# Residue edits in a minibinder against a response regulatory domain-containing protein

The target is a response regulatory domain-containing protein from unclassified Elusimicrobiota.

Target sequence: MGKKPLRILAIDDNLNCLRVAAKYLTLVGGHLVDVASSGTEGLKKAFELRPDLILLDMIMPDMNGLEVMDGLYTNADTREIPVIVVTGARVSESDYAVLKAKTNFMQLEEKPADFKKLLKTIEIII

Starting minibinder sequence: SDEEELRILAGLARAHGLDAVARYIEEGRIDPMFEWLFASYLVAVDDGDPEEIARYRRALEEYAAQ

The predicted pose of the binder on its target:
């Protein structure tokens, strides 16, 4: 181990993906993981918890990942929270450009997430 | 580190009676599909769902037998 635990917020409407990611990041990574099953819930929890890192799915029915990114970025309290996007859907070049324009966007990962690689990326943030 | 993560995973596998899976983990050849399957197994154990536990145990043991 040897590193400080982070508070991570995982935002995904797929409950299986949330629980799998939370389980791995907690037990193997030693982090504190909170989950949100919708973009709306995710935005609220980001404002309330001020997590150290957000894992964000792109495709959600109430508020998609781009809308969540906009909400995070326009609020001074959350705009600097690093965001890693993890998605099973293809991201268009125009959507990717929108993500890259936001300075808190870290990277895009495909599902199933490479948890070992993800944990290494998290180590760099600290 | 990679070695520390493998040690944690193998220890978890042994704690659940998955000795062959633990030996597979210690070989260092695990990939994202294995990671997903193992975490899914742990979630199934948390849920106490015997059919899902058996399903993921079988998948993990088949993966380890390759």
């Amino acid at each position: 181990m040897g590193k400080k635990p982070l508070r991570i917020l995982a935002i995904d409407d797929n409950l299986n993906c949330l629980r799998v990611a939370a389980k791995y990041l907690t037990l193997v990574g030693g982090h504190l993981v909170d989950v949100a099953s919708s973009g709306t819930e995710g935005l609220k929890k980001a404002f309330e918890l001020r997590p150290d890192l957000i894992l964000l799915d792109m495709i959600m029915p109430d508020m998609n990942g781009l809308e969540v990114m906009d909400g995070l970025y326009t609020n001074a309290d959350t705009r600097e929270i690093p965001v890693i996007v993890v998605t099973g859907a293809r991201v268009s070049e125009s959507d990717y450009a929108v993500l890259k324009a936001k300075t808190n966007f870290m990277q895009l990962e495909e599902k199933p997430a490479d948890f070992k690689k993800l944990l290494k990326t998290i180590e760099i943030i600290i | 580190s990679d070695e520390e993560e493998l040690r944690i995973l193998a220890g978890l596998a042994r704690a659940h009676g998955l000795d062959a899976v633990a030996r597979y983990i210690e070989e260092g050849r695990i990939d994202p599909m294995f990671e997903w399957l193992f975490a899914s197994y742990l979630v199934a154990v948390d849920d106490g769902d015997p059919e899902e536990i058996a399903r993921y145990r079988r998948a993990l043991e088949e993966y380890a037998a390759q």

Every structure, contact and change in binding described here was computed; none was measured.

## S1->R

The first variant carried a single edit, S1->R, in the loop at the binder's N-terminus. Predicted affinity decreased. In the starting design, S1 made only slight contact with the target's E123. R1 lay against E123 and formed a salt bridge with it, and binder E5 was no longer close to that same acidic residue. Both changes look favorable on charge grounds, so the contacts do not explain the result. S1 was kept.

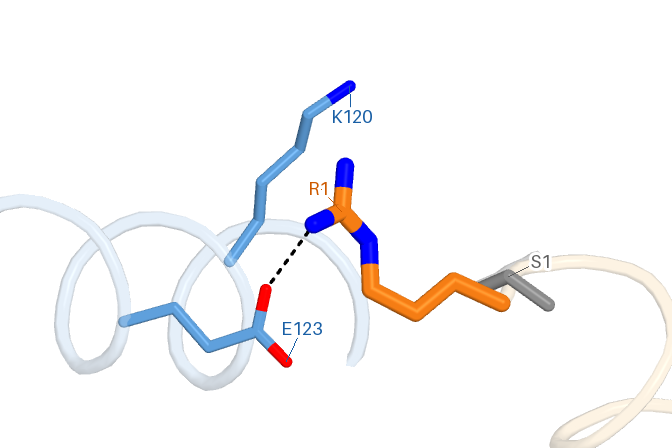
Close-up of S1->R, with the old side chain in gray, the new one in orange and target residues K120 and E123 in blue. In every panel, a dashed line is a polar contact in that particular model; a bond that most other predictions lack is treated as absent in the text.

## P32->E

This variant replaced the proline at position 32, in the binder's helix 3, with glutamate. The predicted effect was negative. P32 had rested against the target's D114, in a loop; the model gave no reliable placement for E32. A new acid facing an acidic target residue may have been repelled, which could be part of the reason. The best design so far retained P32.

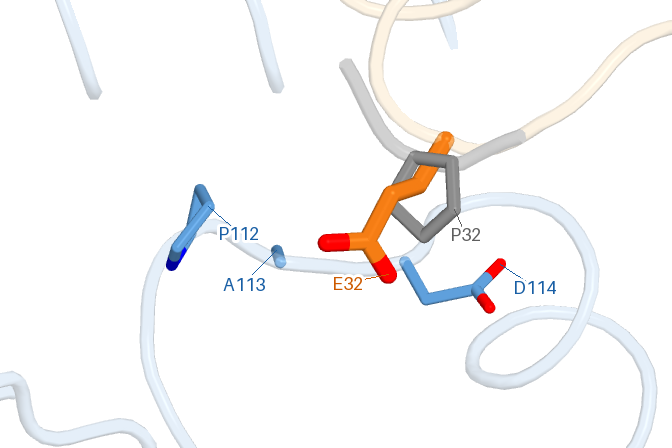
Close-up of P32->E, with target residues P112, A113 and D114.

## E4->F, E35->L and V43->E

Three edits were made together here, one in helix 1 (E4->F) and two in helix 3 (E35->L and V43->E). Predicted binding was much weaker, and none of the three was kept. E4 had no steady contact with the target. E35 lay against Y24 and F115 and hydrogen-bonded to the backbone of F115 and K116, although it also sat close to the like-charged D114. V43 packed against R19 and K23. None of the replacements was placed with confidence. Leucine's side chain cannot make the hydrogen bonds that E35 made, but the variant does not show which edit did the harm.

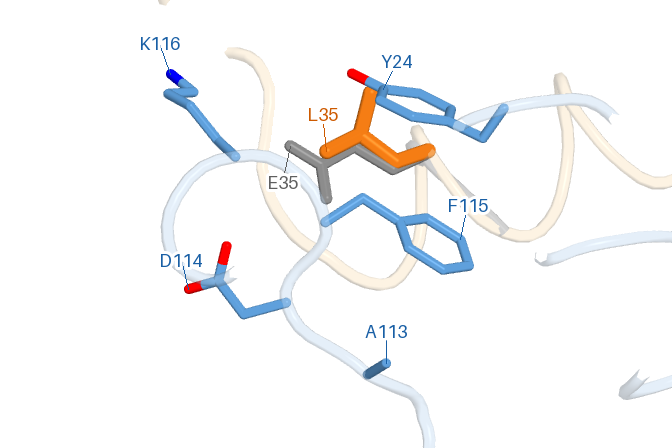
Close-up of E35->L, with the variant laid onto the earlier design's pose and target residues Y24, A113, D114, F115 and K116.

## A39->F

At position 39, in the middle of helix 3, alanine was exchanged for phenylalanine. Predicted affinity increased, and F39 was carried forward. A39 had touched the target's V20 and Y24; F39 instead reached K23, Y24 and L27. Elsewhere, E5 gained a hydrogen bond to Y24 and moved out of range of E123, while D2 lost its salt bridge with K120 and L9 lost its contact with Y24. The larger hydrophobic side chain probably covered more of the target helix than alanine could.

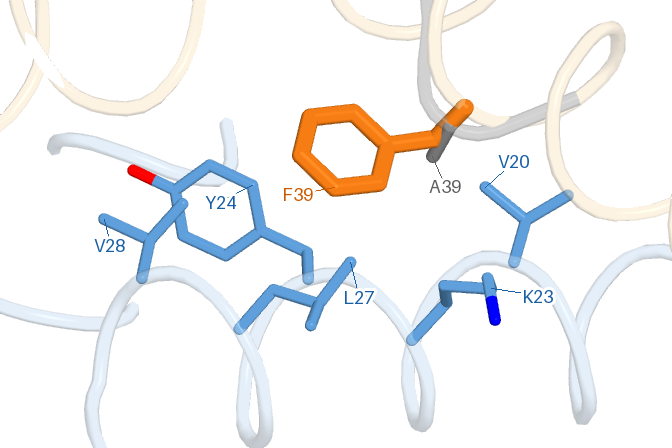
Close-up of A39->F, with target residues V20, K23, Y24, L27 and V28.

## E35->A, W36->Y and L42->D

This variant combined three helix 3 edits: E35->A, W36->Y and L42->D. Predicted binding was stronger, and all three were carried forward together with F39. In the best design so far, the only contact noted for E35 was an unfavorable closeness to D114; A35 removed that charge and lightly touched Y24. W36 had packed against C17, V20 and F115. Y36 kept C17 and V20, gave up F115 and added a hydrogen bond to N16. D42 still lay against K23, as L42 had, but now formed a salt bridge with it. Better-matched charge at positions 35 and 42 is a plausible reason, though the gain cannot be assigned to any one edit.

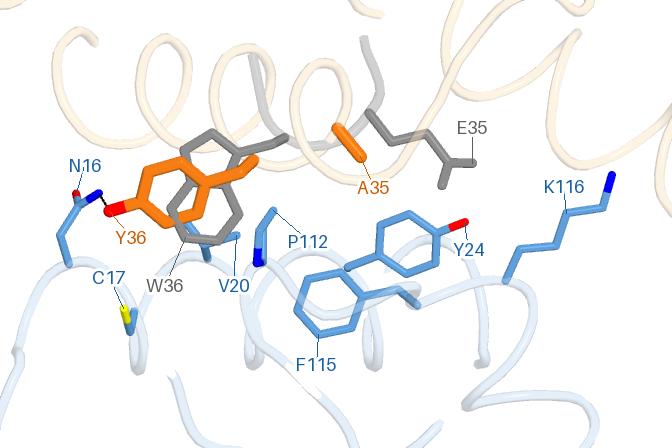
Close-up of W36->Y and E35->A, with target residues N16, C17, V20, Y24, P112, F115 and K116.

## L12->K, F39->A and Y56->F

The edits here were L12->K in helix 1, F39->A in helix 3 and Y56->F in helix 4. The predicted effect was strongly negative, so L12, F39 and Y56 all stayed. L12 and Y56 had made only marginal contact, with L27 and N16 respectively. F39 was far more involved, packing against V20, K23, Y24 and L27. No replacement could be placed reliably. Cutting F39 back to alanine would remove much hydrophobic surface, which may have contributed, but the other two edits were not tested apart from it.

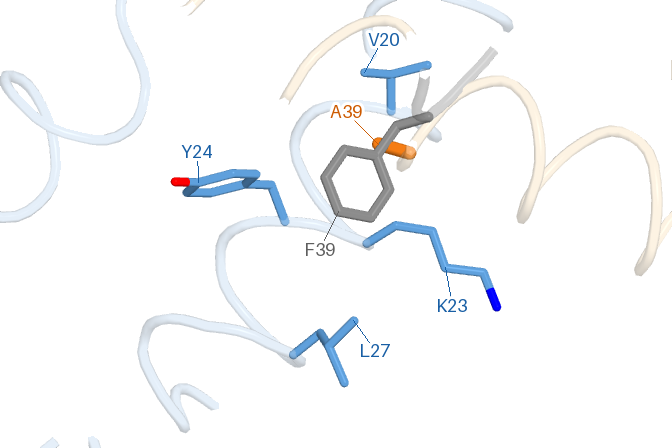
Close-up of F39->A, with target residues V20, K23, Y24 and L27.

## P32->Q, A35->S and V43->A

Three helix 3 positions changed at once: P32->Q, A35->S and V43->A. Predicted affinity was far lower, and the best design so far was unchanged. The modelled contacts give little hint of this. Q32 kept P32's contacts with P112 and D114, added A113, and hydrogen-bonded to the backbone of P112. S35, like A35, made only light contact, now with V20 as well as Y24. A43 still lay against R19 and K23, and its backbone hydrogen-bonded to R19. The contacts leave so large a loss unexplained.

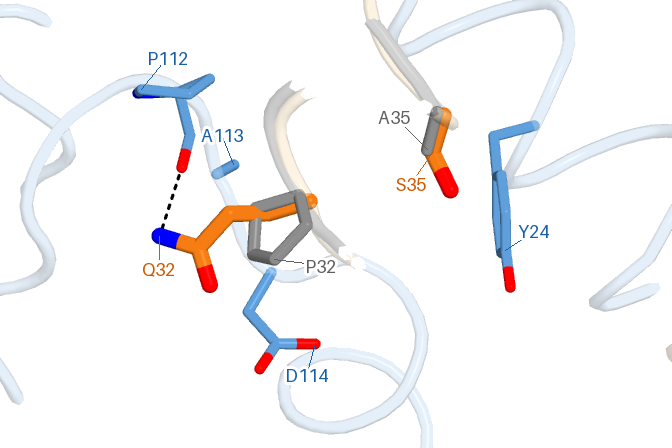
Close-up of P32->Q and A35->S, with target residues Y24, P112, A113 and D114.

## E4->I, A35->R and F39->L

This variant brought together E4->I in helix 1 and A35->R and F39->L in helix 3. Predicted affinity was higher, and all three edits were carried forward. Neither E4 nor I4 had a steady contact with the target. A35 had only grazed Y24, whereas R35 packed against both Y24 and K116, despite the like charge of K116. L39 kept V20 and Y24 but let go of K23 and L27. Binder E5 now packed against Y24, and P32 lost its contact with P112. The long arginine side chain may have helped by covering more of the target, but the three edits were not separated.

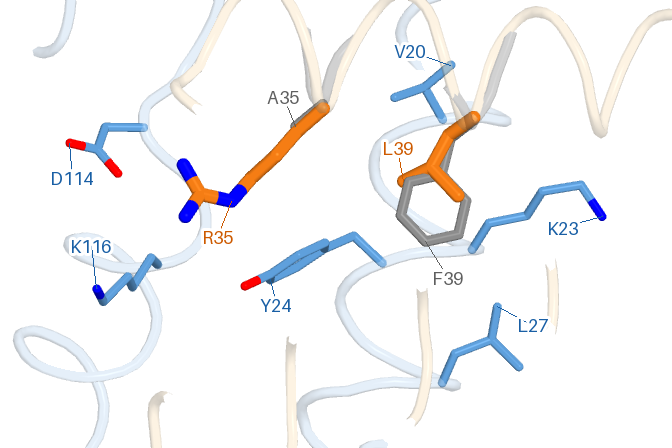
Close-up of F39->L and A35->R, with target residues V20, K23, Y24, L27, D114 and K116.

## D2->E, E5->K and P32->A

Two helix 1 edits, D2->E and E5->K, were joined by P32->A in helix 3. Predicted binding was much weaker, and the original residues stayed. D2 had formed a salt bridge with K116, E5 had hydrogen-bonded to Y24 while packing against Y24 and V28, and P32 had rested on D114. All three replacements lacked a trustworthy position. E5->K puts a positive charge on a side of the binder that faces the target's K116, a likely handicap, though its share of the loss is unknown.

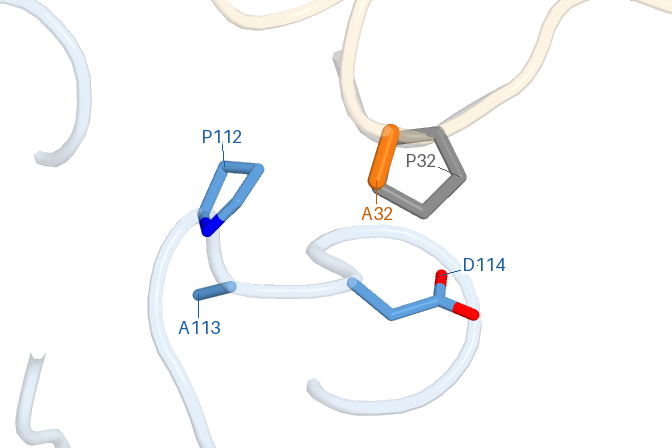
Close-up of P32->A, with the variant laid onto the earlier design's pose and target residues P112, A113 and D114.

## E5->Y, S40->L and V43->A

Here E5->Y in helix 1 was combined with S40->L and V43->A in helix 3. Predicted affinity decreased sharply, and none of the edits was kept. E5 had bonded to Y24 and packed beside V28, S40 had hydrogen-bonded to N16, and V43 had lain against R19 and K23. The model could not settle any of the new side chains. Leucine cannot hydrogen-bond to N16 through its side chain, which may have added to the loss, but the edits cannot be told apart.

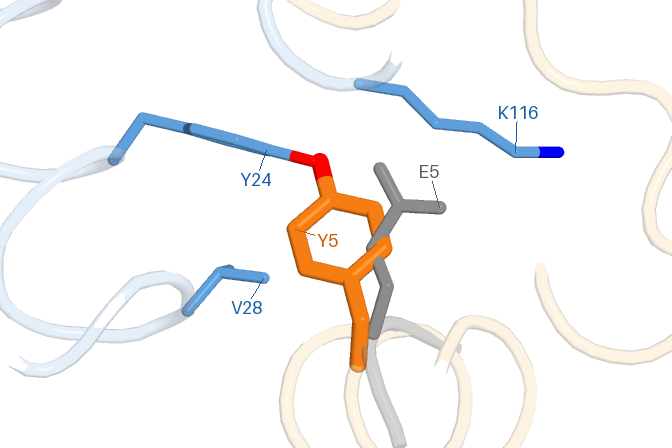
Close-up of E5->Y, with the variant laid onto the earlier design's pose and target residues Y24, V28 and K116.

## E5->V

This time position 5 in helix 1 was edited alone, from glutamate to valine. The predicted effect was strongly negative, and E5 remained. The glutamate had both hydrogen-bonded to Y24 and packed against Y24 and V28; V5 had no dependable placement. Valine is hydrophobic, as V28 is, but its side chain has neither charge nor hydrogen-bonding ability. That loss of polarity is the likeliest reason, and because nothing else changed, the drop belongs to this edit.

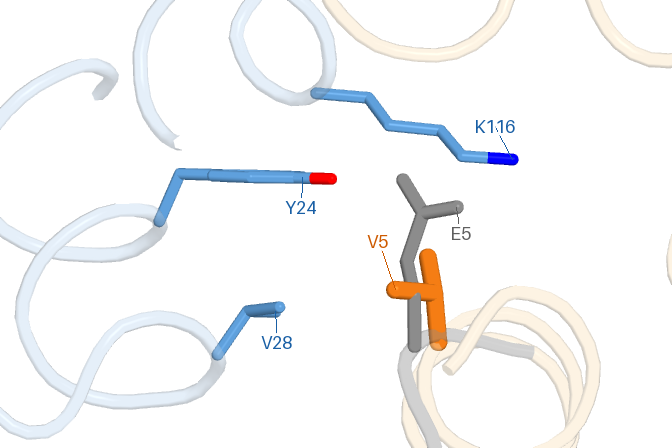
Close-up of E5->V, with target residues Y24, V28 and K116.

## P32->L

Proline 32 in helix 3 was replaced by leucine, with no other edit. Predicted binding was weaker, and P32 was kept. L32 held on to D114 and also reached P112, but neighboring contacts shifted: M33 lost P112, R35 lost Y24, and Y36 exchanged its hydrogen bond to N16 for packing against F115. The bulkier side chain may have disturbed these neighbors. Since leucine is uncharged, repulsion from D114 cannot be the whole account of why this position resists change.

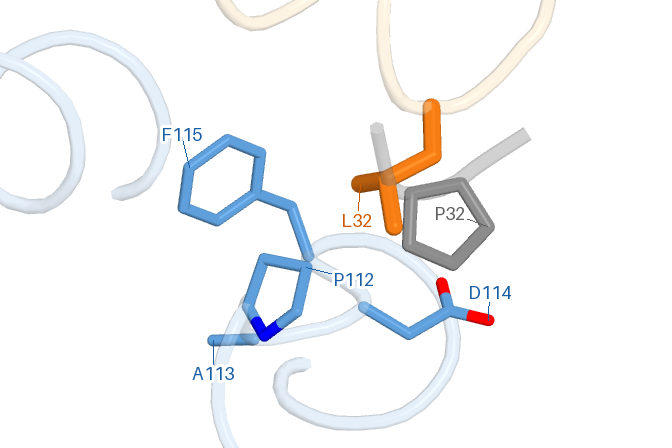
Close-up of P32->L, with target residues P112, A113, D114 and F115.

## M33->I, S40->L and D42->Y

All three edits, M33->I, S40->L and D42->Y, fell in helix 3. Predicted affinity was far lower, and the best design so far stood. M33 had packed against P112, but I33 had no steady contact. L40 packed against N16 and V20 in place of the hydrogen bond from S40 to N16. Y42 lost both the packing and the salt bridge that D42 had made with K23. Y36 also lost N16 and C17, while L39 gained K23 and F115. Removing the acid that paired with K23 is a reasonable suspect, though not an isolated one.

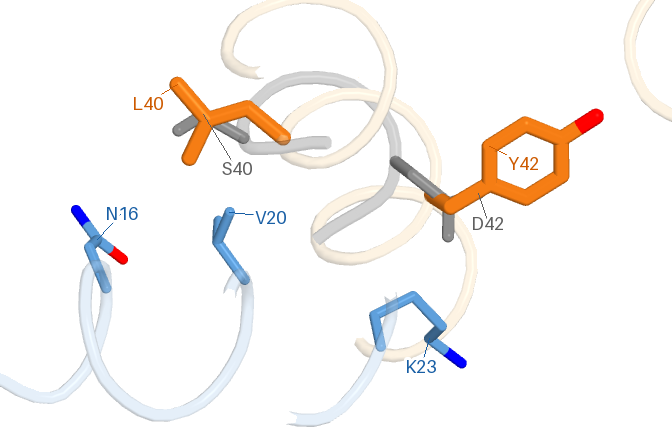
Close-up of S40->L and D42->Y, with target residues N16, V20 and K23.

## E5->K, I8->V and P32->V

This variant paired E5->K and I8->V in helix 1 with P32->V in helix 3. The predicted effect was strongly negative, and all three original residues stayed. E5 had contacted Y24 and V28, I8 had packed against L27 and V28, and P32 had rested on D114. No replacement had a reliable position. I8->V is a mild trim of a hydrophobic side chain; reversing the charge at position 5 is the more drastic change and may have weighed more.

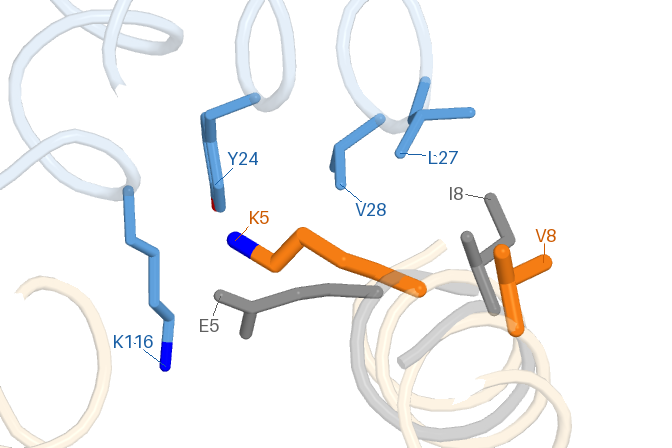
Close-up of E5->K and I8->V, with the variant laid onto the earlier design's pose and target residues Y24, L27, V28 and K116.

## D2->Q, E5->K and Y36->F

The edits were D2->Q and E5->K in helix 1 and Y36->F in helix 3. Predicted binding was much weaker, and nothing was carried forward. D2 had paired with K116, and Y36 had hydrogen-bonded to N16 while packing against C17, V20 and P112. The new side chains were not confidently placed. Together, D2->Q and E5->K remove two negative charges and add a positive one near a lysine, a probable cost. Phenylalanine also lacks the hydroxyl of tyrosine, but its effect was not isolated.

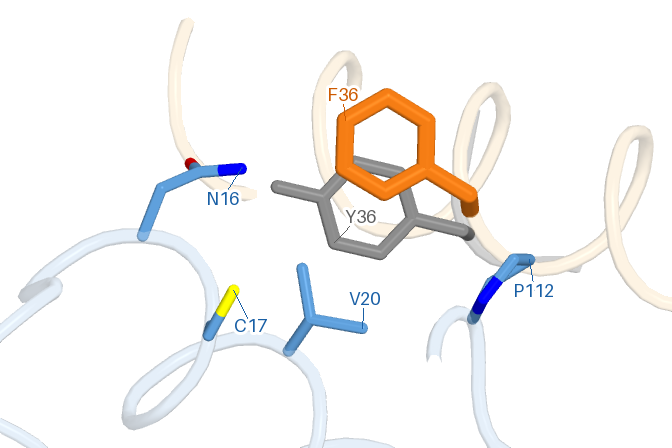
Close-up of Y36->F, with the variant laid onto the earlier design's pose and target residues N16, C17, V20 and P112.

## E5->Q, Y36->I and D46->L

E5->Q in helix 1 was tested alongside Y36->I and D46->L in helix 3. Predicted affinity dropped by a large margin, and the three original residues were retained. E5 had bonded to Y24, Y36 had joined a hydrogen bond to N16 with packing against C17, V20 and P112, and D46 had formed a salt bridge with K23. The model offered no firm placement for the replacements. Leucine cannot pair with K23 as aspartate did, one plausible contribution among three.

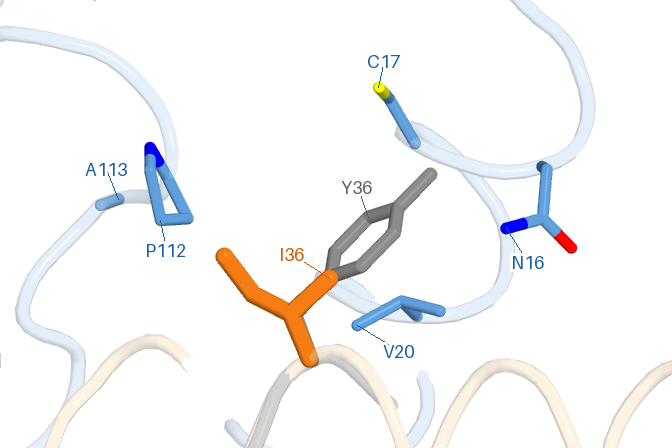
Close-up of Y36->I, with the variant laid onto the earlier design's pose and target residues N16, C17, V20, P112 and A113.

## The best design overall

The best design was the variant that introduced I4, R35 and L39. Relative to the start it carries E4->I, E35->R, W36->Y, A39->L and L42->D, and its predicted binding is much stronger.

Best design sequence: SDEIELRILAGLARAHGLDAVARYIEEGRIDPMFRYLFLSYDVAVDDGDPEEIARYRRALEEYAAQ

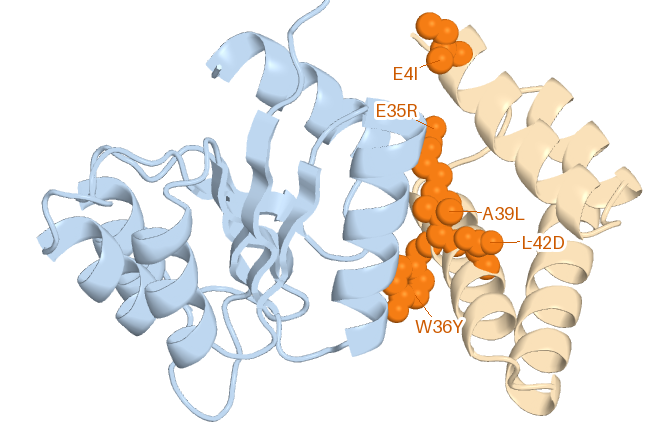
The whole complex of the best design, with the target in pale blue, the binder in pale orange and the side chains that differ from the start as orange spheres.

## What this target wants from a binder

The predictions favor a binder whose helices 1 and 3 set acids against the target's basic residues and hydrophobic side chains against V20, Y24, L27 and V28.

Position 5 gives the clearest lesson: keep glutamate, which meets Y24 and V28. Valine alone cost a great deal, and every variant with lysine, tyrosine or glutamine there also fell far behind, though always with other edits. Position 32 favors proline beside D114. Glutamate and leucine each lowered predicted affinity on their own, and glutamine, alanine and valine appeared only in losing combinations.

Position 39 favors a sizeable hydrophobic residue. Phenylalanine alone improved on alanine, and leucine served well in a winning combination. Tyrosine at position 36, which offers both an aromatic ring and a hydrogen bond to N16, arrived in a successful group; phenylalanine and isoleucine appeared only in failed ones.

Acids at positions 2, 42, 46 and 47 pair with K116, K23, K23 and R19. Aspartate at 42 came in with a gain, and variants that removed the acid at 2, 42 or 46 lost heavily, but always among several edits. Position 47 was never varied. Position 35 is harder to read: alanine and arginine both came with gains, leucine and serine with losses, all in combinations.

Serine at 40, which bonds to N16, and valine at 43, beside R19 and K23, are also best left alone on present evidence, since the edits tried there appeared only in losing groups. The main things to avoid are a lysine at position 5, the loss of acids facing K23 and K116, and the assumption that an added contact means better binding: R1 gained a salt bridge, yet its predicted affinity fell.